Biochemist: How does this nanobody sit on its target, an HTH cro/C1-type domain-containing protein from Gammaproteobacteria?

The starting design is QVQLQESGGGLVQAGGSLRLSCAASGTISSIISMGWYRQAPGKEREFVATIYLRGAIEYADSVKGRFTISRDNAKNTVYLQMNSLKPEDTAVYYCAVRTIYNVDPAYWGQGTQVTVSS

The target is MNSLAPYLDELKKMKELGSDAELARFLGVSRTHISQIRSGIHMGELLCFELALMLKRKPIELLALNRAIRSKDSRLKRYWLDIHSQCMAK

Predicted complex (target, then binder):
């Protein structure tokens, strides 16, 4: 998983939001910010935390992937991806 | 160690309006969302509305368009404006908060009765 886009898609489905414009309005961000997240840019940590709560997920699941996305060191990126994978395996 | 004080419940005629308030005190810095649940006699407690720190808002489908949640951050108080009330809205309404430590609501108010007569 290389971006938080799947989580945005899950929220759109859960809240029946018909467009990224509606999603952006719902989350209080710009449409450009949604596009950046879909392209593999990390999101702000408070937004990430709140998104996890809306999806009824533990915040660490999304925060770990978000941290991995912004990590420049490949070893630290792997570390955070491993934590995200552990959350997905349950 | 969050304490919640609810007010604003009562008896109202169908089509009328009520405004509920919930003030939070104690260790409020950990709060991530504040919201409302309700429980009618013989039914399970159900979600009504919540507001997050960043201002995103969620509503139950049954109240969308009729209820409005808002928050006054200076007073650590959440409000529920209930318009176009129906007999089906009759319930005990509970204020609830989530903290950064809990996925589910961690603290609950005592509840305030809302009764909508036909």
């Amino acid at each position: 998983m290389n971006s938080l886009a799947p989580y945005l898609d899950e929220l759109k489905k859960m809240k029946e939001l018909g467009s990224d414009a509606e999603l952006a309005r719902f989350l209080g961000v710009s449409r450009t910010h949604i596009s950046q997240i879909r392209s593999g840019i990390h999101m702000g940590e408070l937004l990430c935390f709140e998104l996890a709560l809306m999806l009824k997920r533990k915040p660490i699941e999304l925060l770990a992937l978000n941290r991995a996305i912004r990590s420049k060191d490949s070893r630290l990126k792997r570390y955070w991806l491993d934590i995200h994978s552990q959350c997905m395996a349950k | 160690q969050v304490q919640l004080q609810e007010s604003g419940g009562g008896l109202v005629q169908a089509g009328g309006s009520l405004r509920l308030s919930c003030a939070a005190s104690g260790t409020i810095s950990s709060i991530i969302s504040m919201g409302w649940y309700r429980q009618a006699p013989g039914k399970e407690r159900e979600f009504v509305a919540t507001i997050y720190l960043r201002g995103a808002i969620e509503y139950a489908d049954s109240v969308k368009g009729r209820f409005t949640i808002s928050r006054d951050n200076a007073k650590n108080t959440v409000y529920l404006q209930m318009n176009s009330l129906k007999p089906e809205d009759t319930a005990v309404y509970y204020c609830a908060v989530r903290t950064i430590y809990n996925v589910d609501p961690a603290y609950w108010g005592q509840g305030t009765q809302v009764t909508v007569s036909s």

Structural biologist: Every structure and outcome here is computed, with no experimental confirmation. With each chain numbered sequentially, the binder's CDR2 surrounds target Glu50: Tyr52 lies against it, while binder Leu53 and Arg54 make backbone hydrogen bonds to it. Binder Ile32 in CDR1 and Ile100 in CDR3 meet target Phe49, and binder Glu58 forms a salt bridge with target Lys15.

Biochemist: That design is our first parent sequence. Would valine in place of Ile32, with lysine in place of Tyr52, be a gain or a loss?

Structural biologist: A large predicted loss, with no reliable pose. Together the original residues cover target Phe49, Glu50, Leu53 and Met54. A shorter side chain and a charge probably suit this mostly greasy helix poorly.

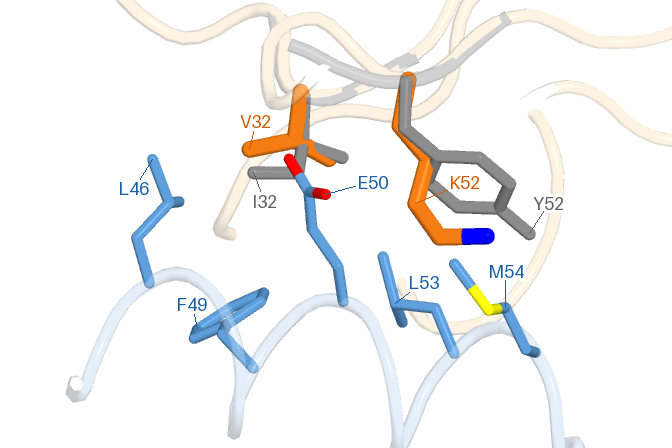
Valine and lysine (orange) in place of Ile32 and Tyr52 (gray), overlaid on the parent pose by target Phe49, Glu50 and Met54 (blue). Here and below, any dashes link polar atoms that lie close in one sampled model; the text goes by what most predictions agree on, which may be fewer bonds.

Biochemist: Which way does tyrosine in place of Arg54 shift affinity?

Structural biologist: Sharply downward, the prediction says, leaving the pose uncertain. Arginine lies along target Leu46, Leu47 and Glu50 and hydrogen-bonds to the backbone of target Leu27 and Gly28. Tyrosine probably cannot replace that flexible reach and charged tip.

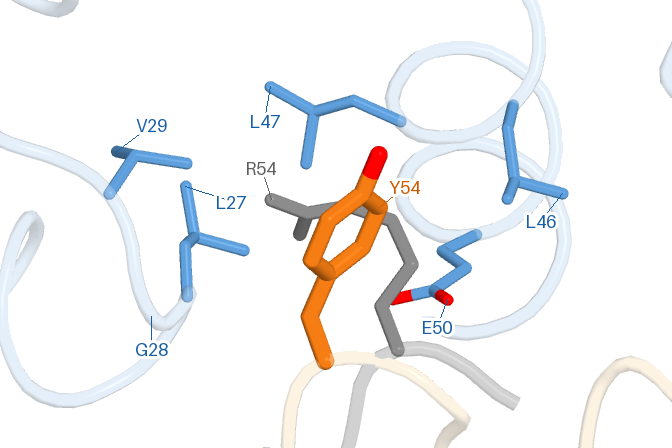
Tyrosine in place of Arg54, near target Leu27, Gly28 and Glu50.

Biochemist: Tighter or looser with leucine in place of Ile32 and threonine in place of Ile57?

Structural biologist: Looser, as modelled. Leucine keeps target Phe49 and Leu53 but loses Glu50, perhaps through its different branching, although binder Arg98 now meets target Leu53. In CDR2, threonine only grazes target Phe26, like isoleucine.

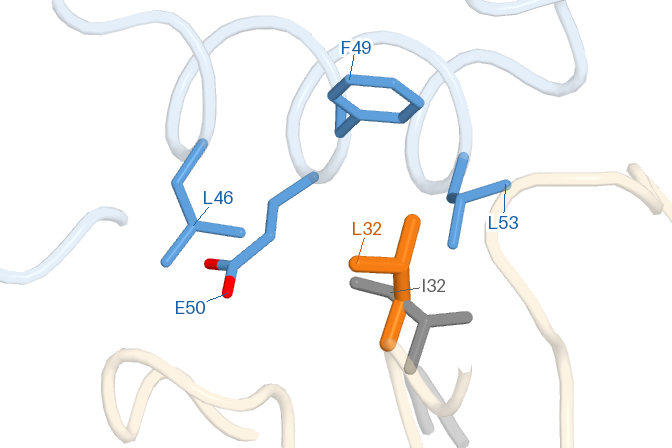
Leucine in place of Ile32, near target Phe49, Glu50 and Leu53.

Biochemist: Is tryptophan in place of Ile57, with tyrosine in place of Arg98, an upgrade or a downgrade?

Structural biologist: A large predicted downgrade, without a dependable pose. Ile57 merely brushes target Phe26, and Arg98, in CDR3, brushes target Leu53. Such light contacts explain little, though the rings may lack room.

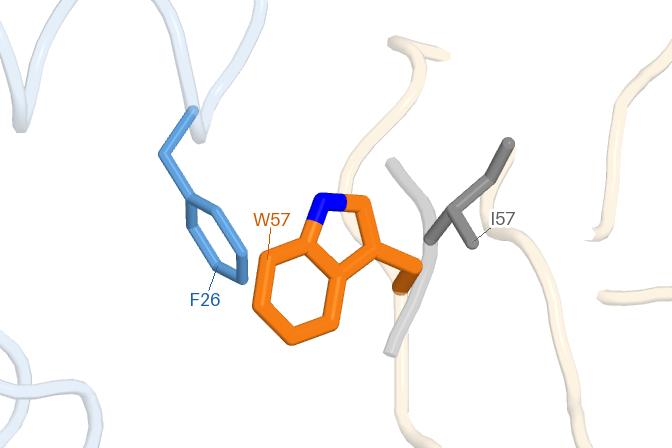
Tryptophan in place of Ile57, near target Phe26.

Biochemist: How does leucine in place of Ala56 alter the interaction?

Structural biologist: It is greatly diminished in the prediction, and no clear pose emerges. This CDR2 alanine skims target Phe26 and Met54, so I suspect a space too narrow for leucine.

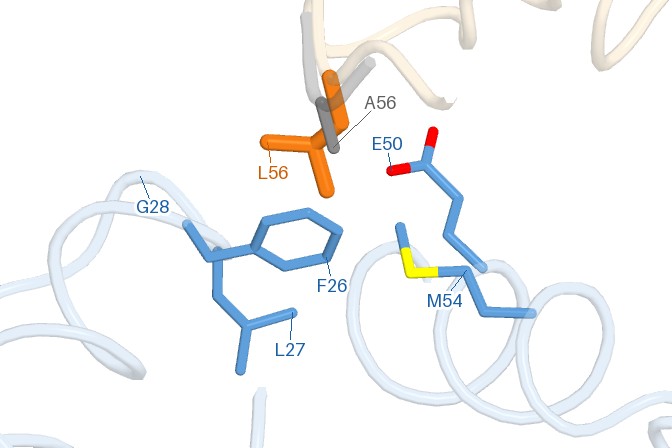
Leucine in place of Ala56, near target Phe26 and Met54.

Biochemist: Does histidine in place of Ile32, with lysine in place of Arg98, strengthen, weaken or preserve binding?

Structural biologist: It weakens predicted binding greatly, and the placement becomes unreliable. Polar histidine may sit poorly against target Phe49 and Leu53, but lysine could contribute too.

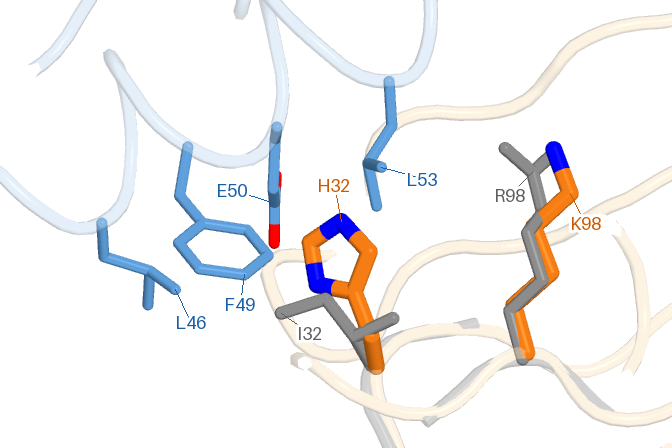
Histidine and lysine in place of Ile32 and Arg98, overlaid on the parent pose by target Phe49 and Leu53.

Biochemist: A gain or a loss from valine in place of Tyr52 and proline in place of Ile100?

Structural biologist: A heavy computed loss, with no trustworthy pose. Valine probably cannot span target Glu50, Leu53 and Met54 as tyrosine does, and proline may bend CDR3 away from target Phe49.

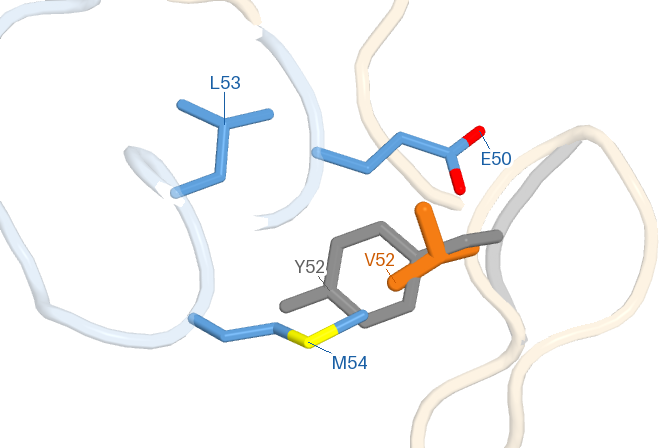
Valine in place of Tyr52, overlaid on the parent pose by target Glu50, Leu53 and Met54.

Biochemist: Where does affinity go with isoleucine in place of Tyr52 and tyrosine in place of binder Leu53?

Structural biologist: Steeply down, by prediction, and the pose is unresolved. The ring over target Met54 disappears, while a bulkier residue replaces the leucine against target Leu46. Either might unsettle CDR2.

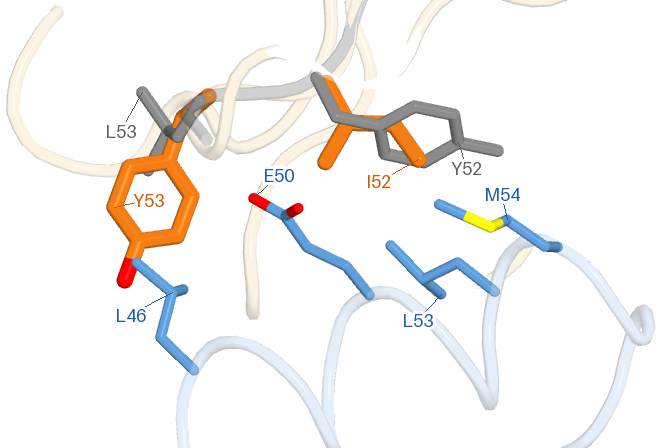
Isoleucine and tyrosine in place of binder Tyr52 and Leu53, overlaid on the parent pose by target Leu46 and Met54.

Biochemist: Tighter or looser with leucine in place of Ile32 and tyrosine in place of binder Leu53?

Structural biologist: Looser, as computed. Tyrosine retains the target Leu46 contact and the backbone bond to Glu50. As in the other Leu32 trial, that binder residue loses target Glu50 while Arg98 gains target Leu53, casting suspicion on the shared edit.

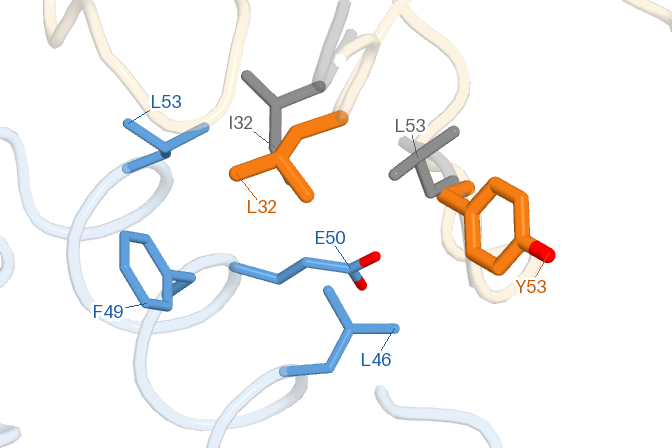
Leucine and tyrosine in place of binder Ile32 and Leu53, near target Leu46, Phe49 and Glu50.

Biochemist: Is valine in place of Ile32, with lysine in place of Glu58, an upgrade or a downgrade?

Structural biologist: A severe predicted downgrade, with no convincing placement. Lysine would face target Lys15, plausibly turning attraction into repulsion, and valine offers target Phe49 less surface.

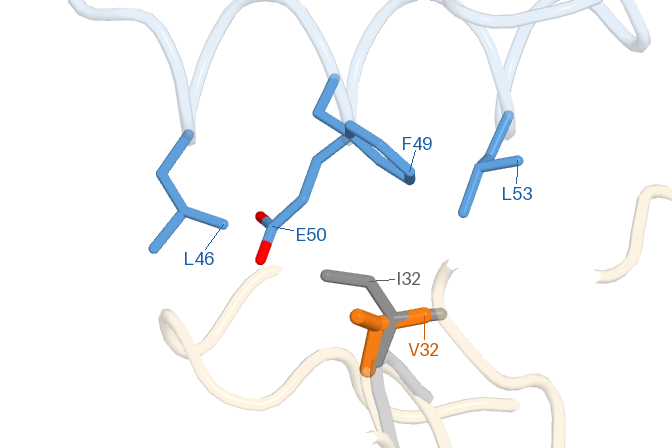
Valine in place of Ile32, overlaid on the parent pose by target Phe49 and Leu53.

Biochemist: What does tyrosine in place of Ile100 do to the interaction?

Structural biologist: The modelled interaction is diminished. Both residues rest on target Phe49, so the contacts don't explain why.

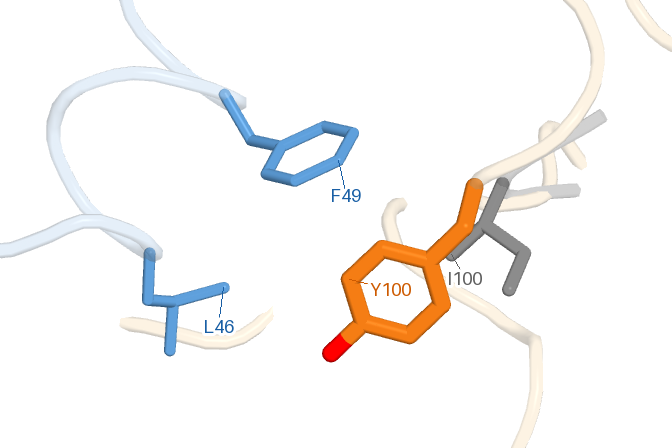
Tyrosine in place of Ile100, near target Leu46 and Phe49.

Biochemist: Your best estimate for threonine in place of Ser33?

Structural biologist: It strengthens predicted binding and joins the parent sequence. Neither residue steadily touches the target, though the added methyl may brace CDR1. Binder Arg98 gains target Leu53, but that also happens in losing trials.

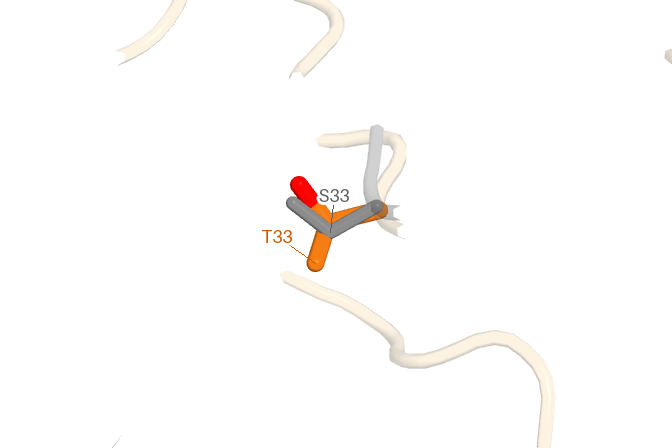
Threonine in place of binder Ser33.

Biochemist: Would threonine in place of Val103, with glycine in place of Ala106, be a gain or a loss?

Structural biologist: A predicted gain, and both CDR3 edits carry forward. Valine only skirts target Leu53 and Lys58, whereas threonine settles against that leucine, which binder Arg98 relinquishes. Position 106 has no steady contact either way, but glycine might let the loop adjust. Neither edit is isolated.

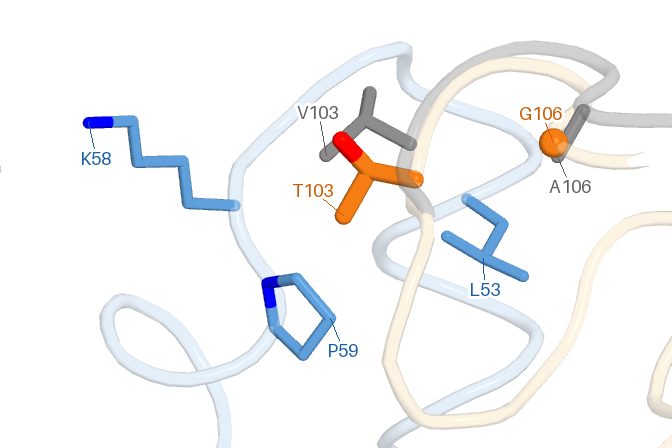
Threonine and glycine in place of Val103 and Ala106, with target Leu53, Lys58 and Pro59.

Biochemist: Which way does affinity move with threonine in place of Ile28 and phenylalanine in place of Ile100?

Structural biologist: Upward, by prediction, so both enter the parent sequence. Phenylalanine keeps target Phe49 and adds Leu46. Lacking tyrosine's hydroxyl, it may suit this oily patch better. However, the parent differs from the tyrosine trial's, and binder position 28 in CDR1 could contribute despite making no steady contact.

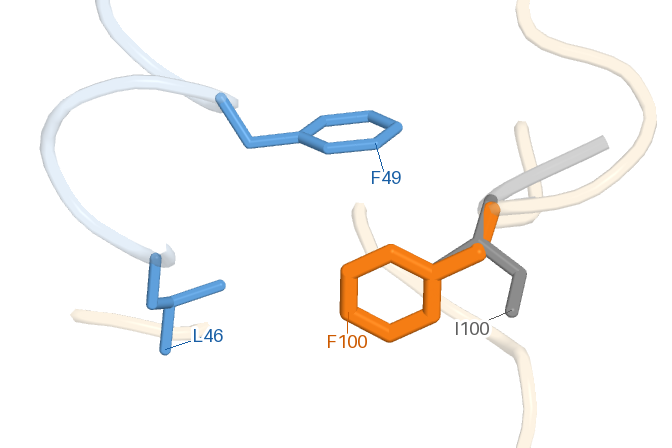
Phenylalanine in place of Ile100, near target Leu46 and Phe49.

Biochemist: Tighter or looser with tryptophan in place of Tyr52 and tyrosine in place of Arg98?

Structural biologist: Much looser, as modelled. Tryptophan keeps Tyr52's partners, but Tyr98 loses target Leu53, which arginine again contacts in this parent. Binder Ile32 and Glu58 also lose their packing against target Glu50 and Lys15, respectively, suggesting that added bulk shifts the interface.

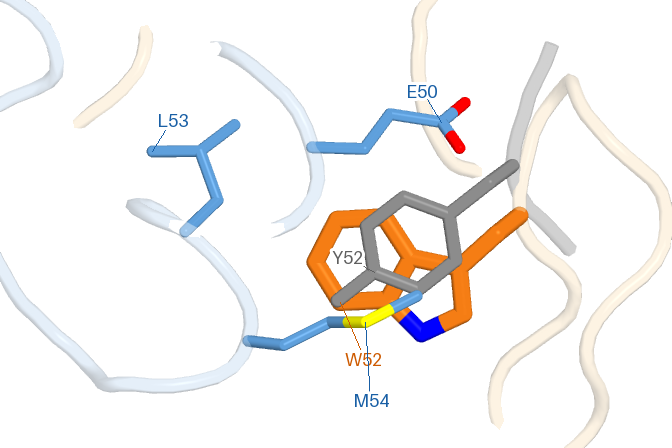
Tryptophan in place of Tyr52, near target Glu50, Leu53 and Met54.

Biochemist: Is valine in place of Tyr52, with lysine in place of binder Leu53, an upgrade or a downgrade?

Structural biologist: A major computed downgrade, with no credible pose. Removing the ring and putting a charge beside target Leu46 probably both cost hydrophobic packing.

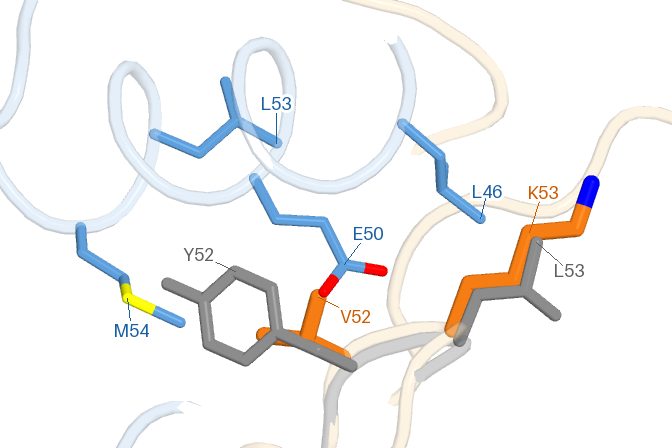
Valine and lysine in place of binder Tyr52 and Leu53, overlaid on the parent pose by target Leu46 and Met54.

Biochemist: Which design comes out best?

Structural biologist: The one with threonine in place of Ile28, Ser33 and Val103, phenylalanine in place of Ile100, and glycine in place of Ala106. It is predicted to bind far better than the start, with a confidently modelled interface.

Its sequence is QVQLQESGGGLVQAGGSLRLSCAASGTTSSIITMGWYRQAPGKEREFVATIYLRGAIEYADSVKGRFTISRDNAKNTVYLQMNSLKPEDTAVYYCAVRTFYNTDPGYWGQGTQVTVSS

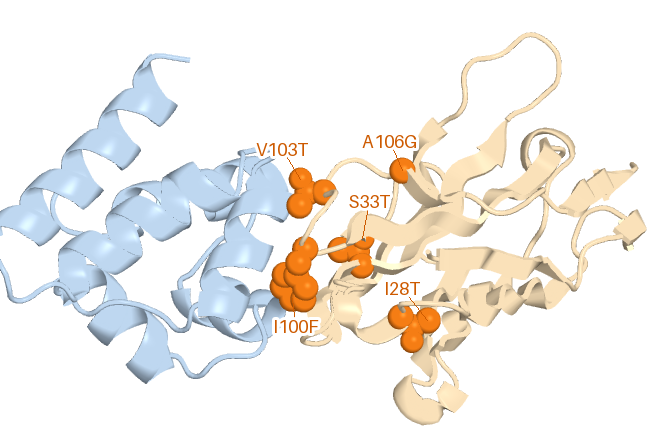
The final complex, with the target pale blue, the binder pale orange and changed side chains as orange spheres.

Biochemist: So what does this target want from a binder?

Structural biologist: The predictions favor hydrophobic cover over target Leu46, Phe49, Leu53 and Met54, with backbone hydrogen bonds to Glu50. On the binder, that means aliphatic Ile32 and Leu53 and aromatic Tyr52, flanked by Arg54 bonding to the target's backbone and acidic Glu58 facing target Lys15. Gains come around that core, with small Thr33 and with pairs of edits that include nonpolar Phe100 and compact Thr103.

They disfavor leucine at binder position 56 and tyrosine at 54 or 100. Every trial replacing binder Ile32, Tyr52, Leu53, Ile57, Glu58 or Arg98 also loses, though those edits come in pairs, so individual blame remains uncertain.